Designing a minibinder for ExbD

The target is the biopolymer transport protein ExbD from Pseudomonadota, or a domain of it: MTPQPPMPDPVKNKVGVDADGVIRWNGAAIDRLTLRQYLAASLRMPVEPELQFQPDAAARYLAVDEVLADIRRSGVTKLGFVGNERYRDF

The starting binder has 87 residues: SFVDDMIEVFRYLWKIISAEKAGDDEEAEKLAKELEEFIKKAVKGGEISADELEYLINMIEKEEIFSKDPRIKRLVEVLKELLKKMQ

Folding the sequences together gives this model.
């Protein structure tokens, strides 16, 4: 039995940082190594999926900044920022 | 690239919010001035087009934690004036 790691969704993925600094990819807690792997996997897909970055309002700057640095280094080109459910424009 | 500029803008915005939560209004004001200068420099240098500046303004206004912040609201007004000059 092989654990099924979260794979990038082919259309849209959400990355967040919670108040405790935990990185979440589509809700699943991950570390920075896994984040970099998912970002790289996204770029290898036939069509690059959208990446939405939504840190928790209470997330500390340093934790948010580390994730942004990983996103920048990855080379993704479809980056957006998502508010709460009341803001669904894209 | 514009993605790099978007990330830098977001880094500044989050740092401003963090400074305000820490009660460091002096740092928040310094950061807001730096962000304004960053955007003006990028526009003047051709790194940010009018369409891209409009996208940034909309992105900021769609995020509640930014759009309700008085300091960021003042920044947005400056950016809208810059956009008018570009058109």
């Amino acid at each position: 039995m092989t654990p099924q790691p979260p794979m990038p969704d082919p259309v849209k993925n959400k990355v967040g940082v919670d108040a405790d600094g935990v990185i979440r990819w589509n809700g699943a807690a991950i570390d920075r190594l896994t984040l970099r792997q998912y970002l790289a996997a996204s770029l290898r897909m036939p069509v690059e999926p959208e990446l939405q970055f939504q840190p928790d309002a209470a997330a500390r700057y340093l934790a948010v900044d580390e994730v942004l640095a990983d996103i920048r280094r990855s080379g993704v080109t479809k980056l957006g920022f998502v508010g709460n459910e009341r803001y669904r424009d894209f | 690239s514009f993605v790099d500029d978007m990330i830098e803008v977001f880094r500044y915005l989050w740092k401003i919010i963090s400074a305000e939560k820490a009660g460091d209004d002096e740092e928040a004001e310094k950061l807001a001035k730096e962000l304004e200068e960053f955007i003006k420099k990028a526009v003047k240098g051709g790194e940010i087009s009018a369409d891209e500046l409009e996208y940034l303004i909309n992105m900021i206004e769609k995020e509640e934690i930014f759009s309700k912040d008085p300091r960021i609201k003042r920044l947005v007004e400056v950016l809208k004036e810059l956009l008018k000059k570009m058109q």

The site combines the target's hydrophobic F53, L68, L79 and F81 with a loop running from P55 to R60 and the helical residues Y61, D65 and R72. The binder lays its first helix across this surface. All effects on binding are estimated from modeled structures, and none has been tested by experiment. Each design makes swaps in the best binder so far, called the parent.

What does E8Y/R11Y do in the binder's first helix? Prediction: the design is far less likely to bind, by the model. In the parent, E8 forms a salt bridge with target R72, while R11 pairs with target D65 and hydrogen-bonds to Y61. Tyrosines cannot replace those charges, which may explain the loss, but the new complex is too uncertain to interpret.

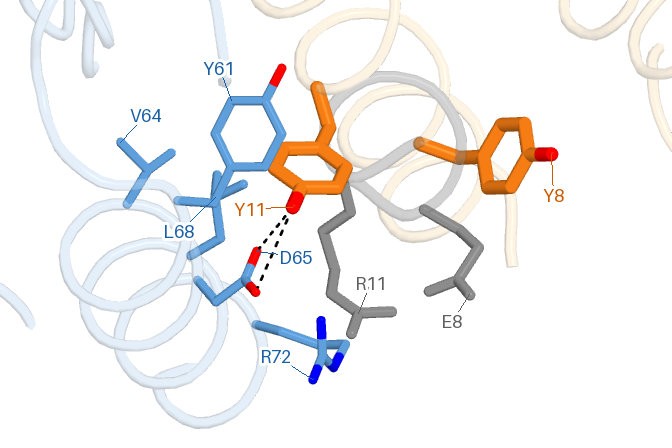
E8Y/R11Y near target Y61, D65 and R72, with old side chains gray, new ones orange and target residues blue. Only one of the repeated predictions is pictured each time, with dashes for its possible hydrogen bonds; the text goes by what most predictions agree on, which may be fewer bonds.

How does K21R, farther along that helix, fare? Prediction: it binds better, by the model, and becomes the parent. Both lysine and arginine hydrogen-bond to the backbone of target A57. Arginine's broad, flat head may meet this loop with better geometry.

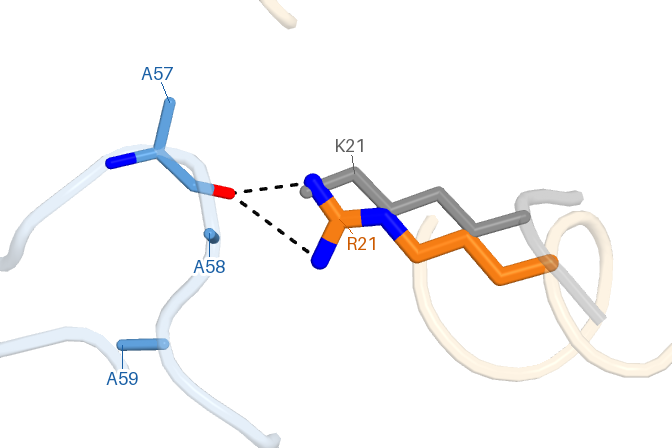
K21R beside target A57, A58 and A59.

What about F10L, in the middle of the first helix? Prediction: the swap is expected to be harmless, but is not kept. Leucine still meets target F53 and F81 and trades P55 for L68, so a smaller hydrophobic side chain appears sufficient here.

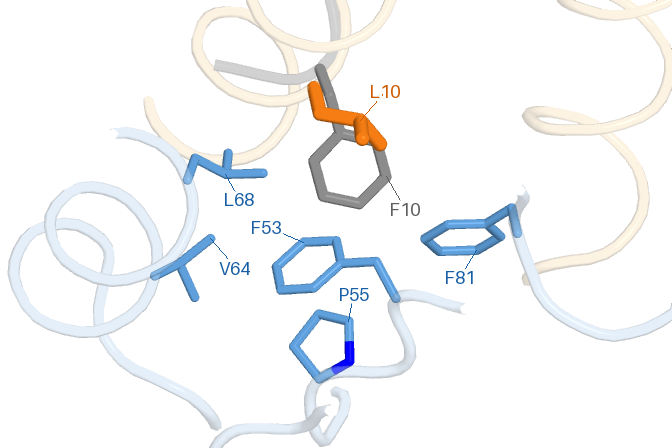
F10L among target F53, P55, L68 and F81.

How does I7F, one turn earlier, compare? Prediction: it is computed to be strongly unfavorable. The ring retains isoleucine's contacts with target L68, R72 and L79 and adds I71 and F81. However, binder V3 leaves target T77 and L79, and binder W14 loses its hydrogen bond to the backbone of target A59. The extra bulk may shift the helix.

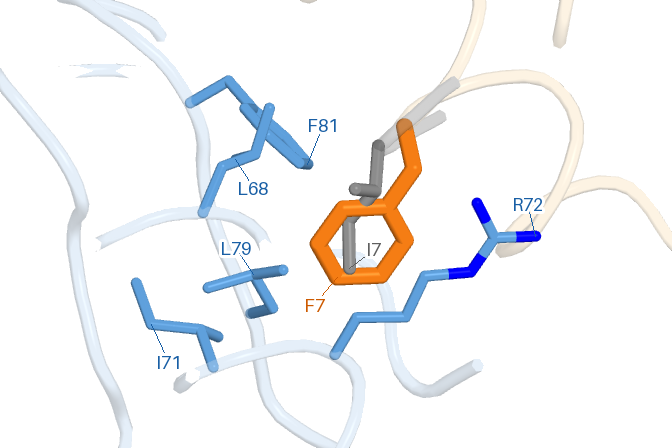
I7F among target L68, I71, R72, L79 and F81.

What follows from E63S, in a binder loop? Prediction: modeled binding is about the same, and the parent stays. Glutamate only grazes target F81 and V82, and serine grazes V82, suggesting that little depends on this side chain.

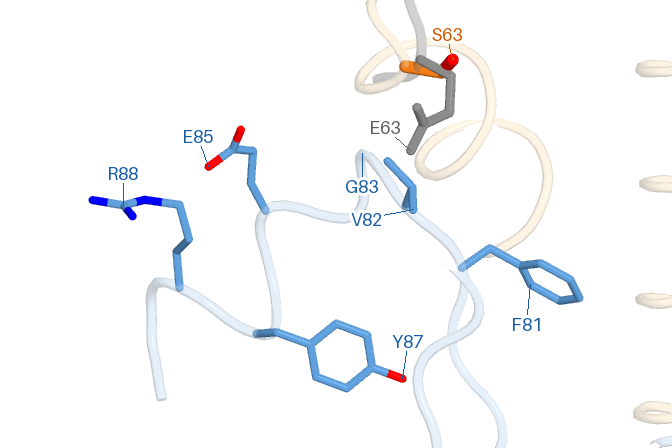
E63S near target F81, V82 and G83.

What happens with E8Y/M59Y, spanning the first and third helices? Prediction: this design is expected to bind far worse. Binder Y8 gives up the salt bridge to target R72 and finds no lasting partner, while Y59 rests on target F81 as methionine does. Binder W14 also loses its bond to target A59. Either swap could be responsible.

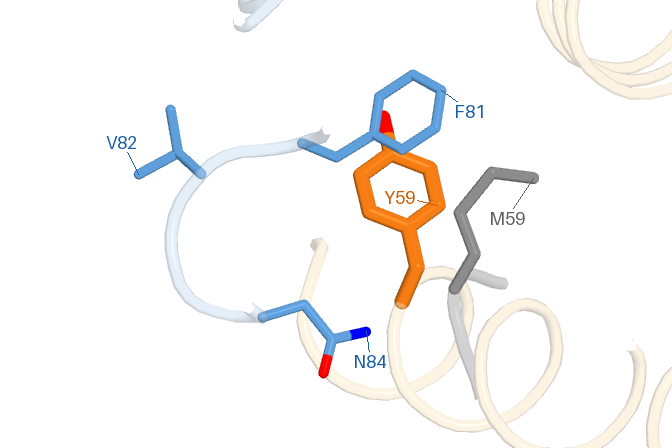
M59Y near target F81, V82 and N84.

How does M6W fare in the first helix? Prediction: the swap is computed to be unfavorable. Tryptophan keeps methionine's contacts with target L79 and F81 and also reaches F53 and G80. The contacts do not explain the decline, though a large, rigid ring may fit less comfortably than a flexible chain.

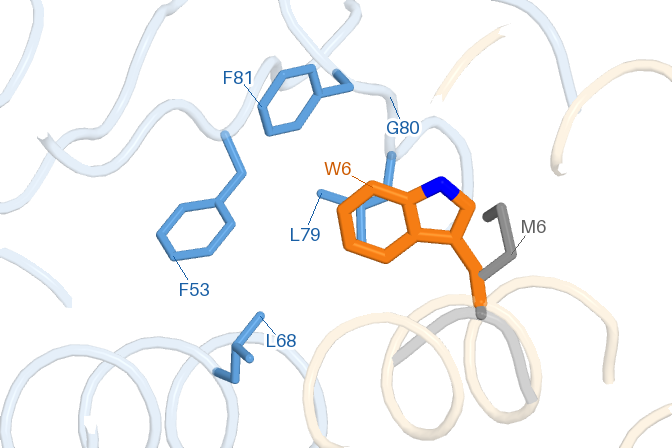
M6W beside target F53, L79, G80 and F81.

What does M59F do by itself in the third helix? Prediction: the design is less likely to bind, by the model. Both side chains lie against target F81, and no other contact changes. Pairing aromatic rings can be favorable, but methionine may adapt better to this spot.

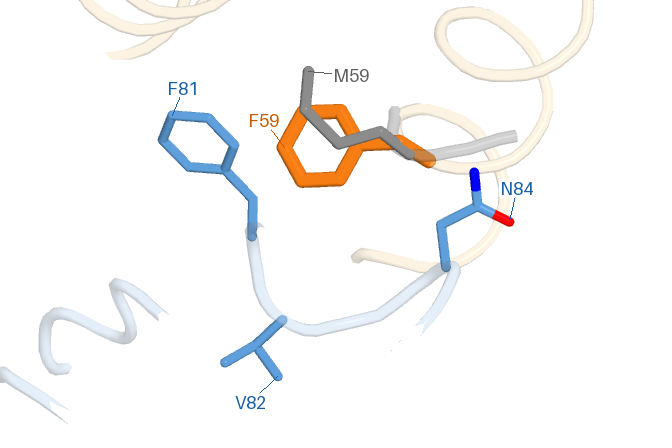
M59F near target F81, V82 and N84.

What about R21I in the first helix? Prediction: it is expected to be very harmful. Arginine's hydrogen bond to the backbone of target A57 disappears, and isoleucine makes no stable contact. Since lysine also forms that bond, the position seems to need a long hydrogen-bond donor.

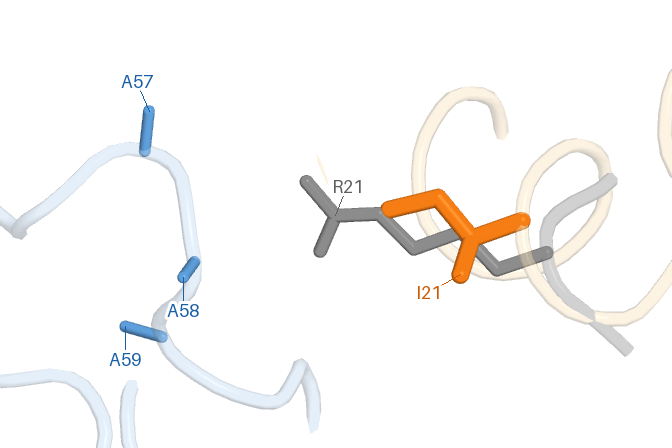
R21I beside target A57, A58 and A59.

How does S18L, one turn away, compare? Prediction: the design is computed to bind far worse. Serine only brushes target Y61, whereas leucine presses against it, and binder W14 loses its bond to target A59. A small residue here may leave room for that tryptophan to settle.

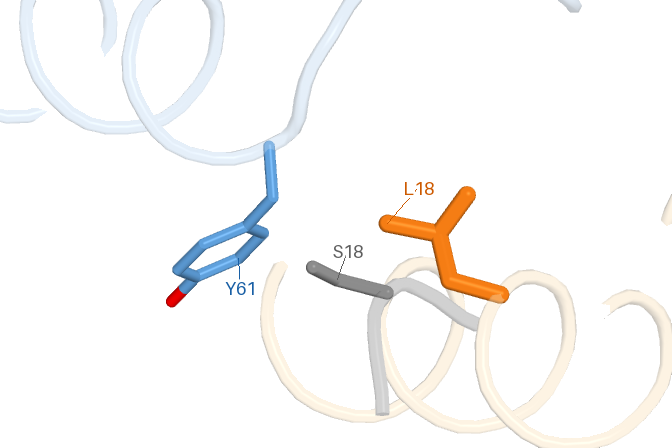
S18L next to target Y61.

What comes of I7M/M59H, in the first and third helices? Prediction: binding is much less likely, by the model. Binder M7 keeps target R72 and L79 but trades L68 for I71, and H59 retains only a glancing contact with target F81. Binder V3 also leaves target T77 and L79. Poorer hydrophobic fit at either position could contribute.

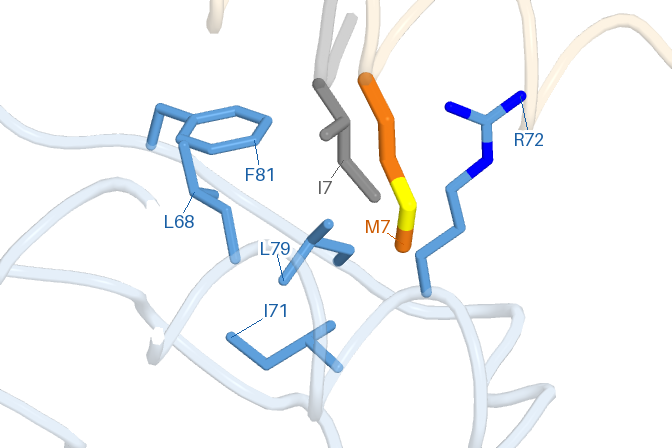
I7M among target L68, I71, R72 and L79.

How does M59F/E64L fare across the third and fourth helices? Prediction: the pair is expected to be harmful. Binder F59 stays against target F81, while L64 loses glutamate's faint contact with target Y87. The outcome resembles that of M59F alone, so E64L offers no evident rescue.

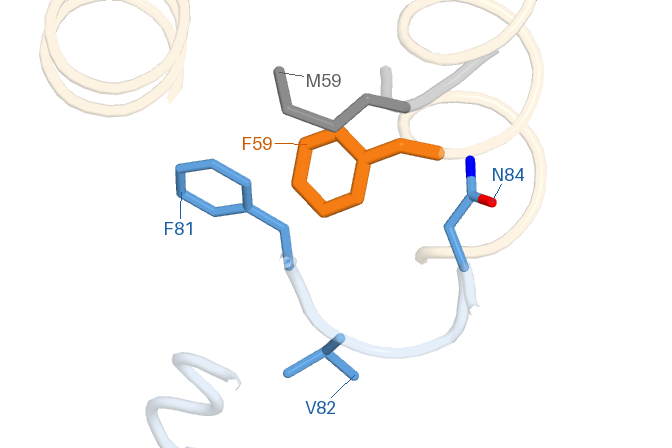
M59F beside target F81, V82 and N84.

What does Y12L/D51E do in the first and third helices? Prediction: the design is more likely to bind, by the model, and becomes the parent, retaining K21R. Neither position contacts the target consistently, before or after. Elsewhere, binder R11 loses its salt bridge to target D65 but settles against Y61 and L68, and binder Y55 meets target N84. The benefit may be indirect and cannot be assigned to either swap.

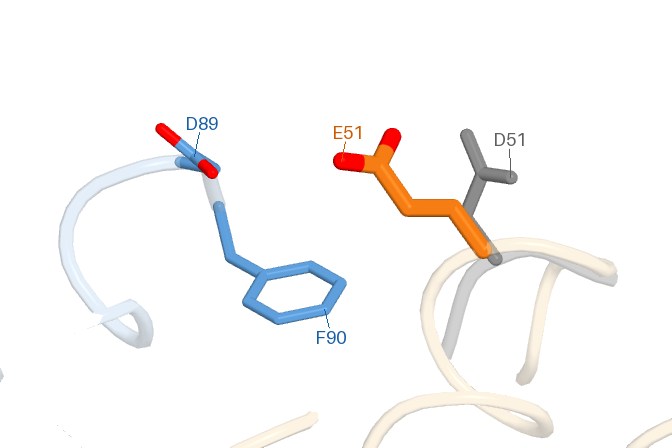
D51E with target D89 and F90.

What about E52Q/E81K, in the third and fifth helices? Prediction: the pair is computed to be neutral and is not kept. Binder Q52 lies against target F90 just as glutamate does, suggesting that this contact needs no charge. Binder position 81 has no regular target partner in either form.

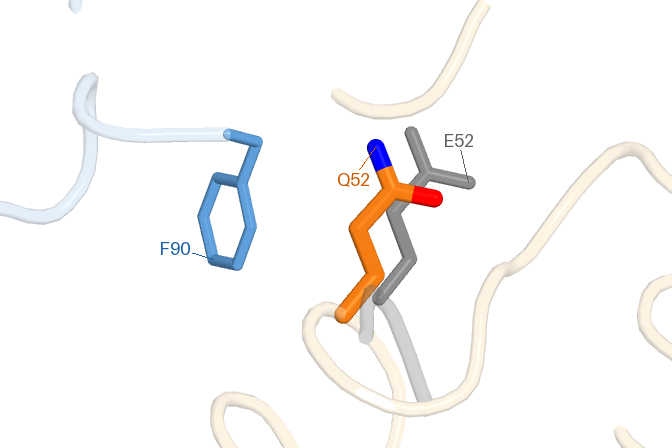
E52Q next to target F90.

How does M6L/E52Q compare? Prediction: the swaps are expected to be harmless, and the parent stays. Binder L6 keeps target F81, and Q52 keeps target F90, although binder positions 3 and 6 both lose target L79. Leucine seems to be tolerated where the bulkier tryptophan is not.

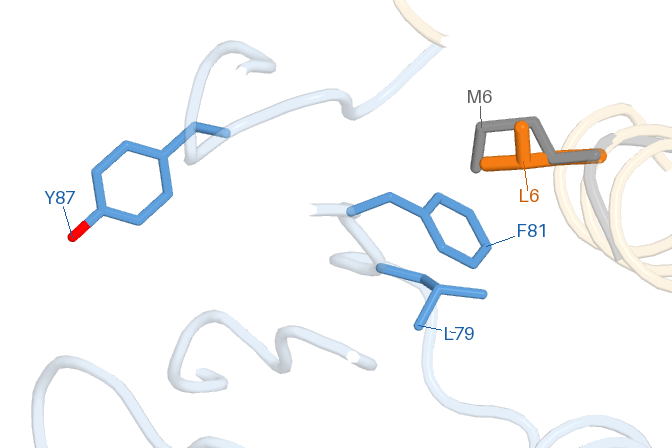
M6L near target L79, F81 and Y87.

What follows from S49N/D69S, both in binder loops? Prediction: the design is about as likely to bind as the parent, by the model, and is not carried forward. Neither the old nor the new side chains engage the target in a lasting way.

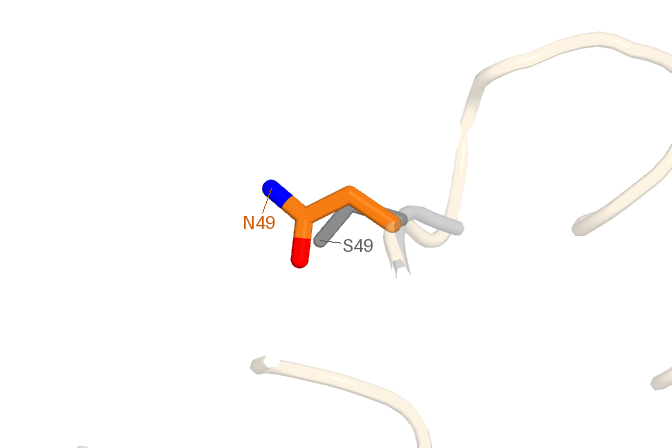
S49N, with no target residue close enough to draw.

What happens with I7V/Y55L, in the first and third helices? Prediction: the pair is computed to be strongly unfavorable. The shorter binder V7 keeps target L68 and R72 but no longer reaches L79, and binder L55 loses tyrosine's contacts with target N84 and Y87. Binder F2, F10 and R11 also lose target F90, P55 and L68, respectively. Both swaps remove bulk from the interface, and their effects cannot be separated.

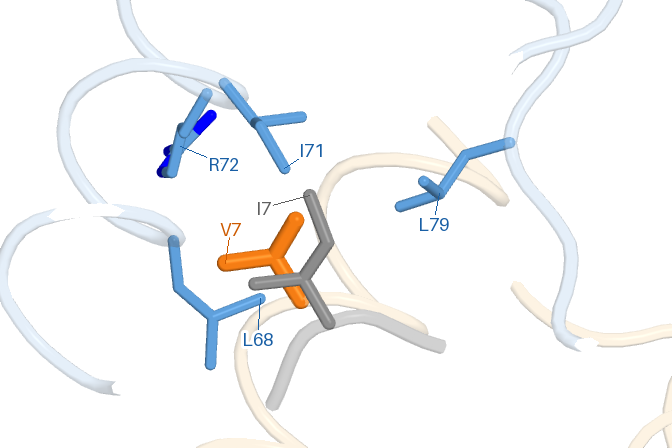
I7V among target L68, I71, R72 and L79.

The best design overall carries Y12L/K21R/D51E and is predicted to bind far better than the start, with a confidently modeled interface: SFVDDMIEVFRLLWKIISAERAGDDEEAEKLAKELEEFIKKAVKGGEISAEELEYLINMIEKEEIFSKDPRIKRLVEVLKELLKKMQ

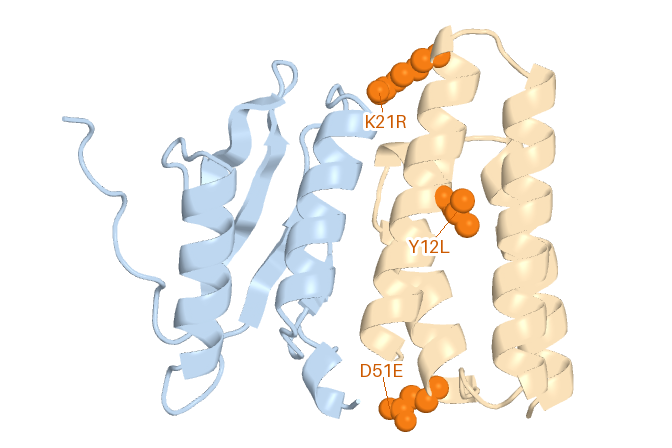
The final complex, with the target pale blue, the binder pale orange and the side chains changed by Y12L/K21R/D51E as orange spheres.

Against this target, the predictions favor a helix whose hydrophobic side chains fit the surface without crowding it. Binder V3, M6, I7 and F10 cover the patch around target F53, L68, L79 and F81. Isoleucine is preferred at binder position 7, though only phenylalanine is tested there alone, and leucine is tolerated at 6 and 10. Farther along, binder R11, W14 and K15 gather around target Y61. Binder W14 and R21 hydrogen-bond to the backbone of the target loop, and the model favors arginine over lysine at 21, with a small serine at 18. From the third helix, binder M59 meets target F81, Y55 meets target N84 and Y87, and either glutamate or glutamine at 52 meets target F90.

The predictions disfavor aromatic swaps at binder positions 6, 7 and 59, leucine at 18, and loss of the donor at 21. Tyrosines at 8 and 11 and leucine at 55 also call for caution, though that evidence comes only from paired swaps. Added contacts alone are a poor guide: several designs gain some, lose the bond between binder W14 and target A59, and are predicted to bind far worse.